# Reshaping a minibinder against a DUF3090 family protein

The binder covered a surface made of one helix, the exposed edge of a neighbouring strand and the loops around them on its target, a DUF3090 family protein from Actinomycetota. The target sequence may represent a single domain. All structures here were predicted, and every change in binding was computed from those models rather than measured.

Target sequence: MPEHHDFEAVDRFTAGTVGEPGSRLFLFQVAAEGVVVTIKGEKQQVAALAEYLQGVLADLPDVESDVPVDLALTPPYEPAWVAGTLSVAYDDGADRIVIVIEEAGDDEDEDEADGSSVRMRVTRPQVAALVEHAVELVEGGRPPCPICGNPKGPEHACPRTNGHGPPS

Starting binder, 88 residues: MTAKKLIKKIRKFFGKKGSLAFPNLLMSREILEEVFPVYKENLKAAKAFRAYRKAVAENEDNPDITEEQKEIYREFYEEMEKFLKERQ

Modelled complex:
Amino acid sequence: MPEHHDFEAVDRFTAGTVGEPGSRLFLFQVAAEGVVVTIKGEKQQVAALAEYLQGVLADLPDVESDVPVDLALTPPYEPAWVAGTLSVAYDDGADRIVIVIEEAGDDEDEDEADGSSVRMRVTRPQVAALVEHAVELVEGGRPPCPICGNPKGPEHACPRTNGHGPPS
Amino acid sequence: MTAKKLIKKIRKFFGKKGSLAFPNLLMSREILEEVFPVYKENLKAAKAFRAYRKAVAENEDNPDITEEQKEIYREFYEEMEKFLKERQ
Repeated sequence: MPEHHDFEAVDRFTAGTVGEPGSRLFLFQVAAEGVVVTIKGEKQQVAALAEYLQGVLADLPDVESDVPVDLALTPPYEPAWVAGTLSVAYDDGADRIVIVIEEAGDDEDEDEADGSSVRMRVTRPQVAALVEHAVELVEGGRPPCPICGNPKGPEHACPRTNGHGPPS
Repeated sequence: MTAKKLIKKIRKFFGKKGSLAFPNLLMSREILEEVFPVYKENLKAAKAFRAYRKAVAENEDNPDITEEQKEIYREFYEEMEKFLKERQ
């Protein structure tokens, strides 16, 4: 059955993974009002959301450092539904970022939202923490360098090889 | 989904003030060519286009995304990036 949540405030909005490197399942998770909503996502959705939110923050005054928020996933780890559309708006009157995640559906008959959704209002510090966490999450999916243990991307320069080409 | 239906959806989403959507689907070059100017009609839409297509092009962990698709998406997000830079 579809679920619809509309949270004026959340305790935690995060992304995370379950499973092994190379076959990780990406999840969005919202903790608010005594419930935890776990939503299946994709790596590209997490990466795109983080990049877009970073741009939103860059257009706003810097926030002071806050106590780090624990963004680790908690049970349930089984997603309730699959994320399709992500939406972001800024409510400048309340100084809140509004994020909506809507269930993936068949677009051929989609005039109304028949699937699940979650709408949440989050603070700028919460978004900053999420962006930082999501960047680490996306980069952590790359295979580790067998020499230094750092993620091995196209631009990896292994510090233990003193700048010689990337290890194979 | 046809380009006409997708264009209608894009305009509906970005016609709502402050709303922004990331459709989770892969588009052919032909569809991208038709929707690209529509995304440029709204600065927030253009930013969303660039962010999502960049994320797809840089996804090295999904075997369902082909190298051809990544190259096509790179061409389009880089072109959108130039457009956005000119609007600074």

At the start, the binder's third helix lay along the target helix, with binder Ala51, Tyr52, Ala55 and Val56 covering the stretch from target Gln44 to Glu51. A binder loop followed the strand, its Leu20 and Phe22 making backbone hydrogen bonds with target Val88 and Leu86. Each mutant was built on, and compared with, the working design, meaning the best sequence up to that point.

## 1. Positions 50 and 59

The first mutant changed arginine 50 to tyrosine in the third helix and asparagine 59 to arginine in the following loop. Arg50 had formed a salt bridge with target Glu51, while Asn59 had touched target Lys43 and hydrogen-bonded to Gln44.

Predicted affinity fell sharply, and the binder could not be placed reliably. Losing the salt bridge or bringing a positive charge beside target Lys43 could each have contributed.

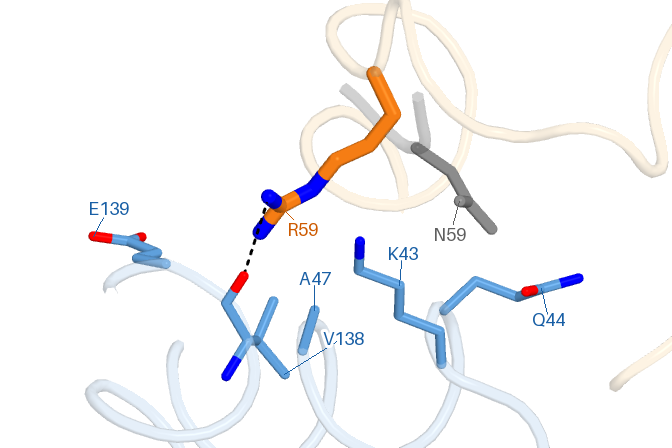
Asparagine 59 to arginine, with the old side chain gray, the new one orange, and target residues including Lys43 and Gln44 blue. Throughout, dashed lines are the polar contacts of just the one model drawn; the description keeps to bonds found in a majority of the models.

## 2. Positions 22 and 24

In the strand-binding loop, phenylalanine 22 to tyrosine was paired with asparagine 24 to methionine. Phe22 had nestled against target Leu49, Tyr52 and Leu86, and Asn24 against target Gln45 and Gly84.

The modelled interaction got much weaker, with no dependable binding geometry. A hydroxyl may have been costly in the largely nonpolar surroundings of position 22, although the methionine could not be excluded.

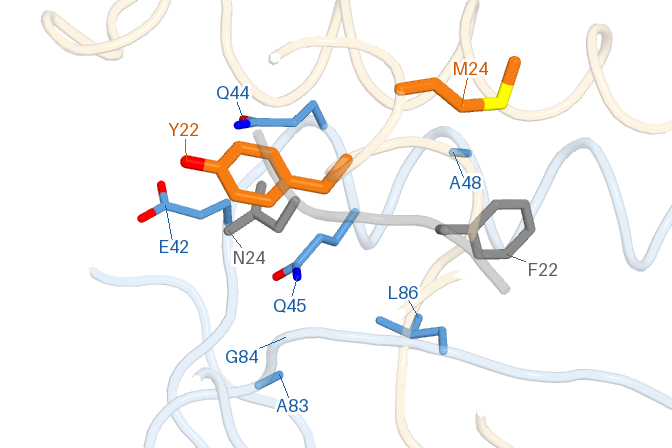
Phenylalanine 22 to tyrosine and asparagine 24 to methionine, overlaid on the earlier pose near target Gln45, Gly84 and Leu86.

## 3. Positions 19 and 31

This mutant combined serine 19 to phenylalanine in the same loop with isoleucine 31 to glutamate in the second helix. Ser19 had only grazed target Val88 and Ala89, and Ile31 had made no lasting contact.

Predicted affinity rose, and the mutant became the working design. Phe19 lay against target Ser87, Ala89, Val98 and Val100, and binder Lys9 gained a salt bridge with target Glu102. Glu31 stayed off the interface. Covering a hydrophobic patch too broad for serine is a plausible explanation, but the substitutions were not tested apart.

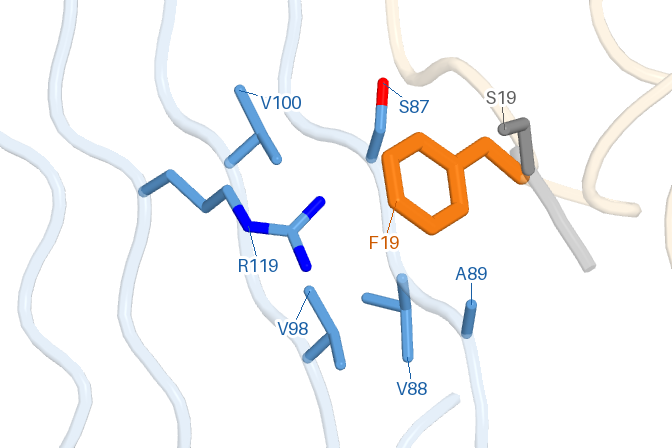
Serine 19 to phenylalanine beside target Ser87, Ala89, Val98 and Val100.

## 4. Positions 4 and 24

Lysine 4 to glutamate, in the first helix, accompanied asparagine 24 to aspartate. Lys4 had lacked a regular target partner. Asn24 had touched target Gln45 and hydrogen-bonded to Gln44 and the Gly84 backbone.

A large fall in predicted affinity followed, leaving no trustworthy pose. Both substitutions made the binder more negative against an acidic target, but there were no contacts to establish a cause.

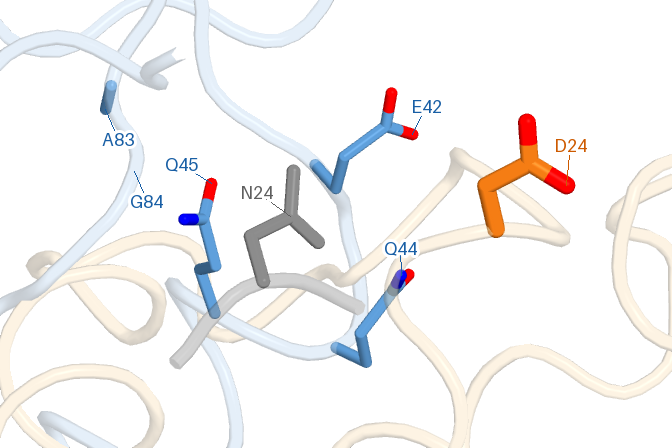
Asparagine 24 to aspartate, superimposed on the earlier pose near target Gln44, Gln45 and Gly84.

## 5. Positions 24 and 26

Here asparagine 24 to aspartate came with leucine 26 to proline. Loop residue Leu26 had made no persistent contact, whereas Asn24 had engaged target Gln44, Gln45 and Gly84.

The modelled interaction became far weaker. Neither new residue held on to the target, binder Lys9 lost its salt bridge, and binder Phe19 left target Ala89 and Val98. Proline restricts the backbone and may have distorted the loop, though its effect was not isolated.

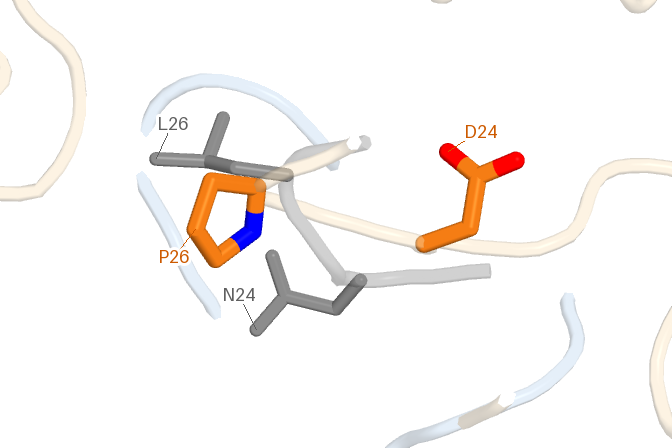
Asparagine 24 to aspartate and leucine 26 to proline, with the old binder overlaid on the new pose and no target residue close enough to draw.

## 6. Positions 48 and 54

The third helix received alanine 48 to aspartate and lysine 54 to phenylalanine. Binder Ala48 had rested on target Tyr52, and Lys54 had brushed target Glu51.

Predicted affinity dropped steeply, and no convincing complex emerged. Pressing a carboxylate against an aromatic ring probably carried a desolvation cost, and removing the positive charge near target Glu51 may have added to it.

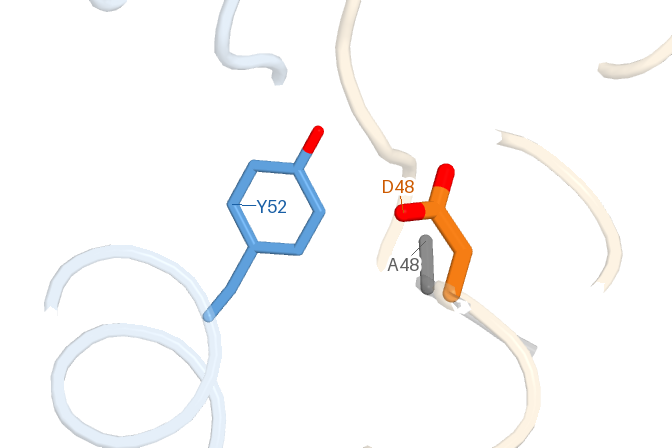
Alanine 48 to aspartate next to target Tyr52.

## 7. Positions 24 and 53

Asparagine 24 to aspartate was combined with arginine 53 to leucine in the third helix. Asn24 had contacted target Gln44, Gln45 and Gly84, while Arg53 had no consistent target partner.

The modelled interaction got stronger, and both substitutions joined the working design. Asp24 kept only the backbone hydrogen bond with target Gly84, and Leu53 stayed off the interface. Binder Lys44 settled onto target Tyr52, Gly55 and Val56, while binder Phe19 left target Val98 and Val100 and binder Leu20 lost its backbone bond to target Val88.

Since Asp24 had also appeared in two much poorer mutants, Leu53 may have helped indirectly, perhaps through the seating of its helix. The contacts of the two new residues did not explain the gain.

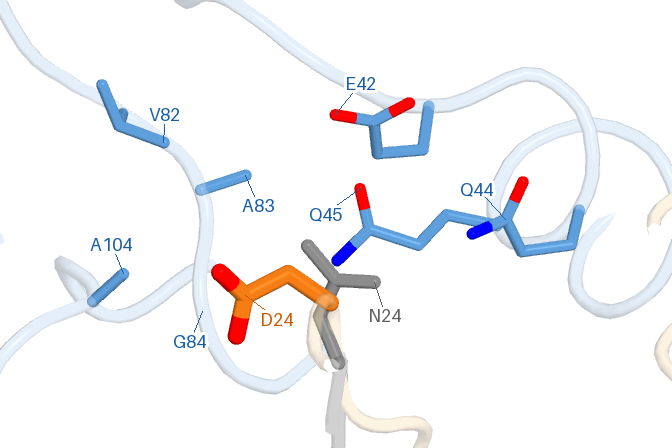
Asparagine 24 to aspartate among target Gln44, Gln45 and Gly84.

## 8. Positions 4 and 60

This mutant carried lysine 4 to glutamate and, in the loop after the third helix, glutamate 60 to aspartate. Lys4 had been off the interface, and Glu60 had skimmed target Gly22, Ser23, Lys43 and Gly141 to Pro143.

Predicted affinity was essentially unchanged, so neither was kept. Glu4 found no partner, Asp60 grazed only target Gly22, Ser23 and Lys43, and binder Lys5 gained a hydrogen bond to the target Asp107 backbone. Glu4 was thus tolerated here, suggesting that the fall in mutant 4 depended on the surrounding sequence.

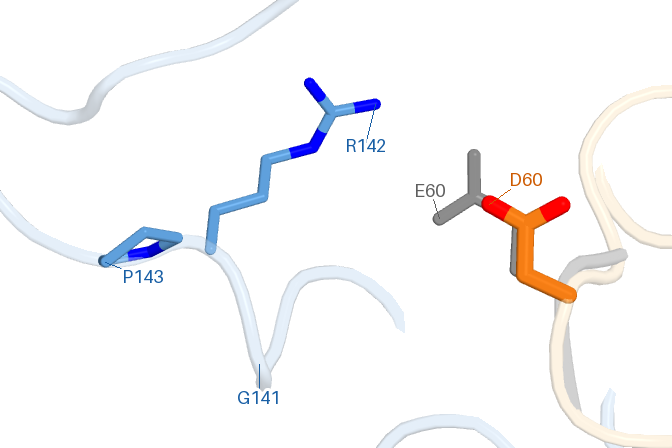
Glutamate 60 to aspartate near target Gly141, Arg142 and Pro143.

## 9. Positions 44 and 60

Lysine 44 to arginine, in the third helix, was tried with glutamate 60 to aspartate. Lys44 had lain across target Tyr52, Gly55 and Val56 and formed a salt bridge with Asp59; Glu60 had made only glancing contacts.

The modelled interaction held about level, and the working design stood. Arg44 reproduced the lysine's contacts, presumably because both offer a long nonpolar stem with a positive tip. Asp60 remained peripheral, and binder Asn59 picked up target Lys43 and Gln44.

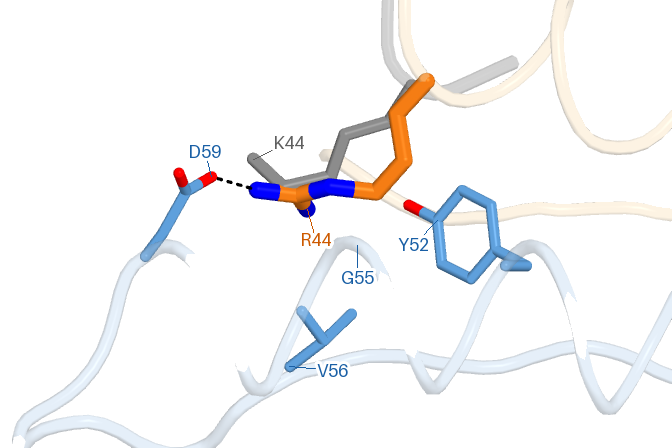
Lysine 44 to arginine against target Tyr52, Gly55, Val56 and Asp59.

## 10. Positions 5 and 60

The substitutions were lysine 5 to arginine, in the first helix, and glutamate 60 to asparagine. Lys5 had just reached target Asp109, and Glu60 had brushed target Lys43 and nearby loops.

Predicted affinity fell a long way. Arg5 formed a salt bridge with target Asp107 and touched Asp109 and Glu110, while Asn60 met target Gln44. However, the binder shifted, and its Lys44 lost the packing against target Tyr52, Gly55 and Val56. The new contacts apparently did not compensate.

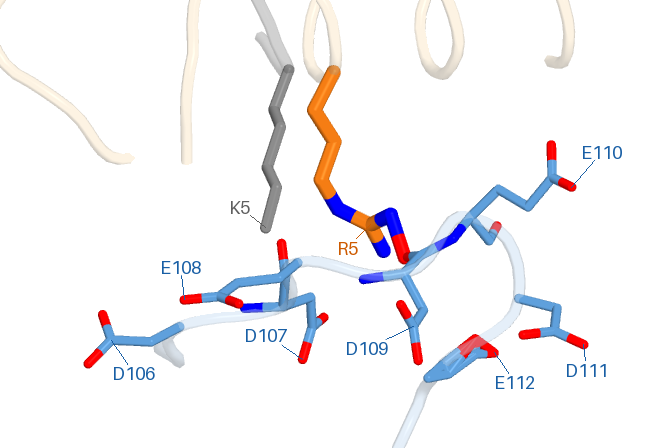
Lysine 5 to arginine beside target Asp107, Asp109 and Glu110.

## 11. Positions 20 and 22

The strand-binding loop took leucine 20 to glutamate and phenylalanine 22 to tryptophan. Leu20 had leaned on target Tyr52, and Phe22 on target Ala48.

The modelled interaction weakened greatly, and the binder's placement became uncertain. Glutamate put a charge where a nonpolar contact had been, and tryptophan may have been too bulky; either could account for the result.

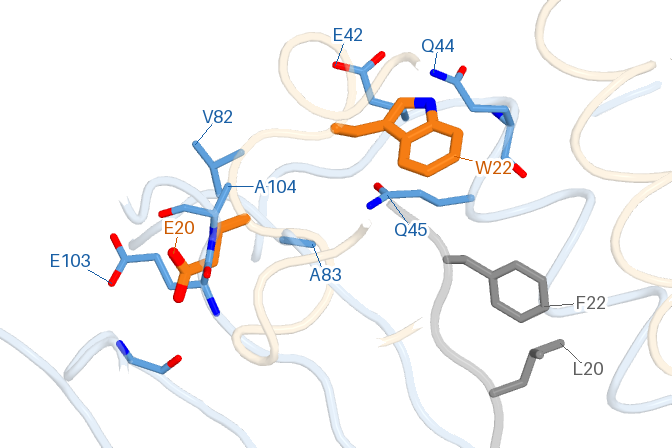
Leucine 20 to glutamate and phenylalanine 22 to tryptophan, overlaid on the earlier pose with target Gln44, Gln45 and Val82.

## 12. Positions 24 and 58

Aspartate 24 to isoleucine was paired with glutamate 58 to tyrosine at the end of the third helix. Asp24 had bonded to the backbone of target Gly84, and Glu58 had lightly touched target Lys43.

Little changed in predicted affinity, and the pair was not adopted. Ile24 rested against target Glu42 and Gln45, Tyr58 made no stable contact, and binder Asp61 lost its hydrogen bonds to target Gly22 and Ser23. Gains and losses may have cancelled.

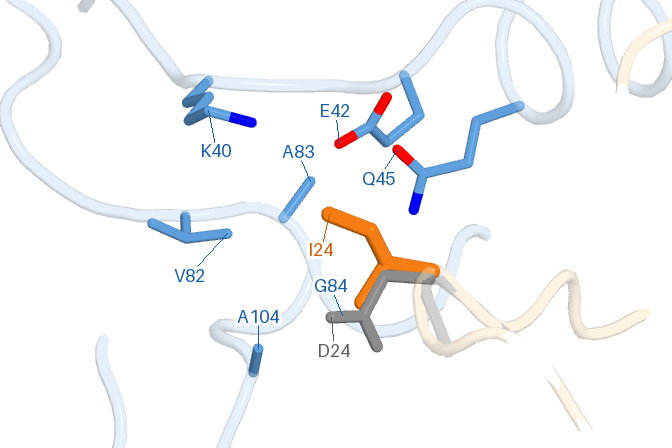
Aspartate 24 to isoleucine near target Glu42, Gln45 and Gly84.

## 13. Positions 5 and 56

This mutant introduced lysine 5 to tyrosine and, in the third helix, valine 56 to tyrosine. Lys5 had grazed target Asp109, and Val56 had sat against target Gln44.

The result was a much weaker modelled interaction. Tyr56 still met target Gln44, and Tyr5 skimmed target Asp107 and Glu110. The binder moved, its Lys47 taking up target Tyr52 and Asp59 as its Lys44 left Tyr52, Gly55 and Val56. The resemblance to mutant 10 suggested that this seating along the helix was less favorable.

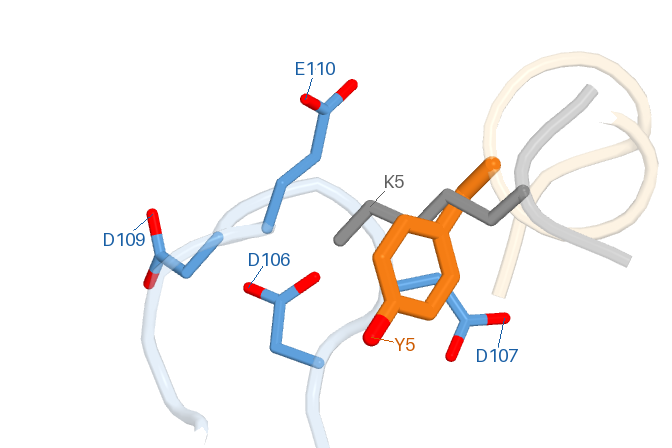
Lysine 5 to tyrosine beside target Asp107, Asp109 and Glu110.

## 14. Positions 19 and 47

Phenylalanine 19 to tyrosine came with lysine 47 to serine in the third helix. Phe19 had covered target Val88 and Ala89, and Lys47 had lain against target Glu51.

Predicted affinity stayed about the same, and the working design was retained. Tyr19 hydrogen-bonded to target Ser87 and Ser47 to target Glu51, which also gained a salt bridge with binder Arg50. These polar bonds may have done little more than replace bonds to water.

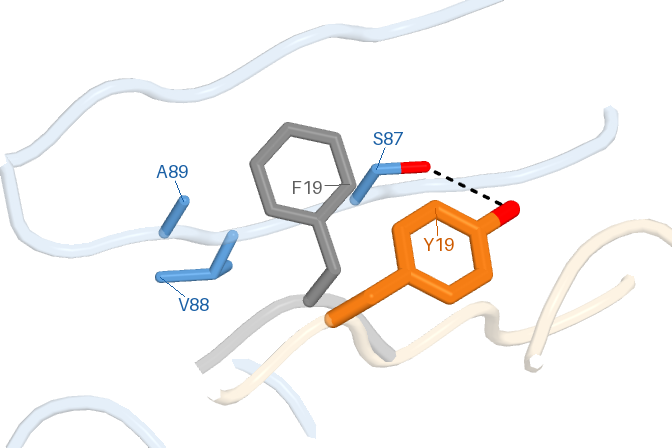
Phenylalanine 19 to tyrosine alongside target Ser87, Val88 and Ala89.

## 15. Positions 5 and 8

The first helix received lysine 5 to asparagine and lysine 8 to leucine. Lys5 had been in marginal contact with target Asp109, and Lys8 had no settled partner.

Predicted affinity fell heavily, without a reliable pose. Such sparse contacts did not explain the loss, although the lysines may have provided longer-range attraction to the target's acidic stretch.

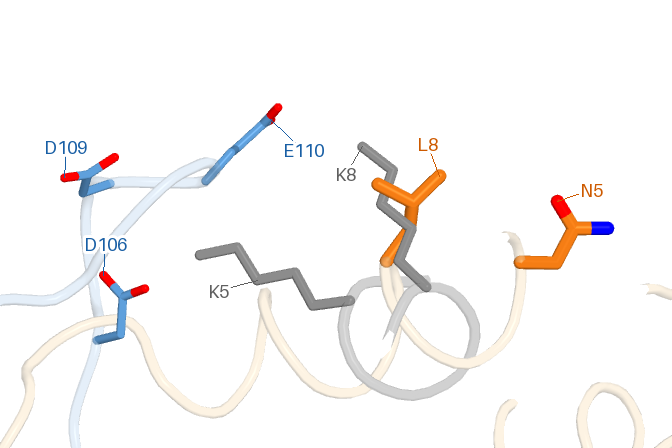
Lysine 5 to asparagine and lysine 8 to leucine, superimposed on the earlier pose near target Asp106, Asp109 and Glu110.

## 16. Positions 19 and 24

Phenylalanine 19 to isoleucine and aspartate 24 to alanine altered the strand-binding loop. Phe19 had touched target Val88 and Ala89, and Asp24 had bonded to target Gly84.

The modelled interaction was about as strong as before, and neither substitution was carried forward. Ile19 only brushed the strand. Ala24 kept the bond to target Gly84 and added one from its backbone to target Gln44, suggesting that the main chain mattered more here than the side chain.

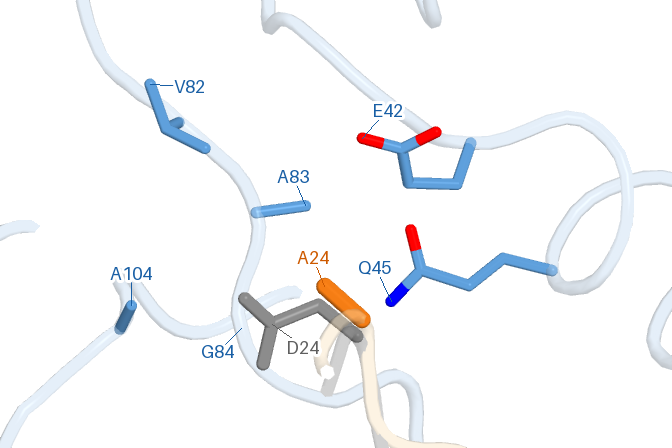
Aspartate 24 to alanine near target Glu42, Gln45 and Gly84.

## 17. Positions 20 and 23

In the same loop, leucine 20 to tyrosine was joined by proline 23 to glutamine. Leu20 had rested on target Tyr52, and Pro23 had skirted target Gln45 and Gly84.

Predicted affinity fell markedly, and no binding mode was well defined. Tyrosine may have fitted poorly in the leucine's place, or losing proline may have loosened the loop.

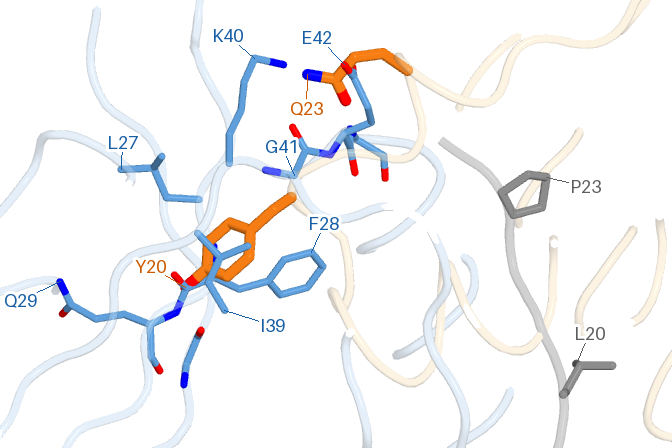
Leucine 20 to tyrosine and proline 23 to glutamine, overlaid on the earlier pose with target Phe28, Lys40 and Glu42.

## The resulting design and what the target favors

The best design was mutant 7, which carried serine 19 to phenylalanine, asparagine 24 to aspartate, isoleucine 31 to glutamate and arginine 53 to leucine. Its predicted affinity was far above that of the start, and its interface was modelled with confidence.

Final binder: MTAKKLIKKIRKFFGKKGFLAFPDLLMSREELEEVFPVYKENLKAAKAFRAYLKAVAENEDNPDITEEQKEIYREFYEEMEKFLKERQ

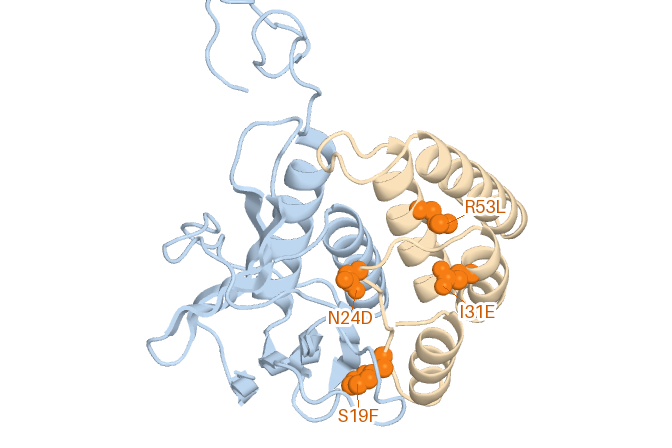
The final complex, with the target pale blue, the binder pale orange and side chains differing from the start as orange spheres.

Along the target helix, the predictions favored a long, positive side chain at binder position 44, either lysine or arginine, crossing target Tyr52 to reach Asp59. Small alanines at binder positions 48, 51 and 55 sat close against that helix, with binder Tyr52 and Val56 covering target Gln44. On the flanks, binder Asp61 paired with target Arg24 and Lys43, and binder Lys9 with target Glu102, though neither position was varied.

Along the strand, the predictions favored keeping binder Leu20 and Phe22. Position 19 accepted phenylalanine, tyrosine or isoleucine, all larger and more hydrophobic than the original serine. With Leu53 present, position 24 accepted aspartate, isoleucine or alanine.

The predictions disfavored mutants that put charge or extra bulk at binder positions 20 and 22, removed or added a proline in that loop, placed aspartate at 48, replaced Lys5, or exchanged Arg50 and Asn59 together. Because substitutions came in pairs, these warnings apply most firmly to the combinations tried. New contacts elsewhere did not rescue predicted affinity when binder Lys44 lost its seat on the target helix.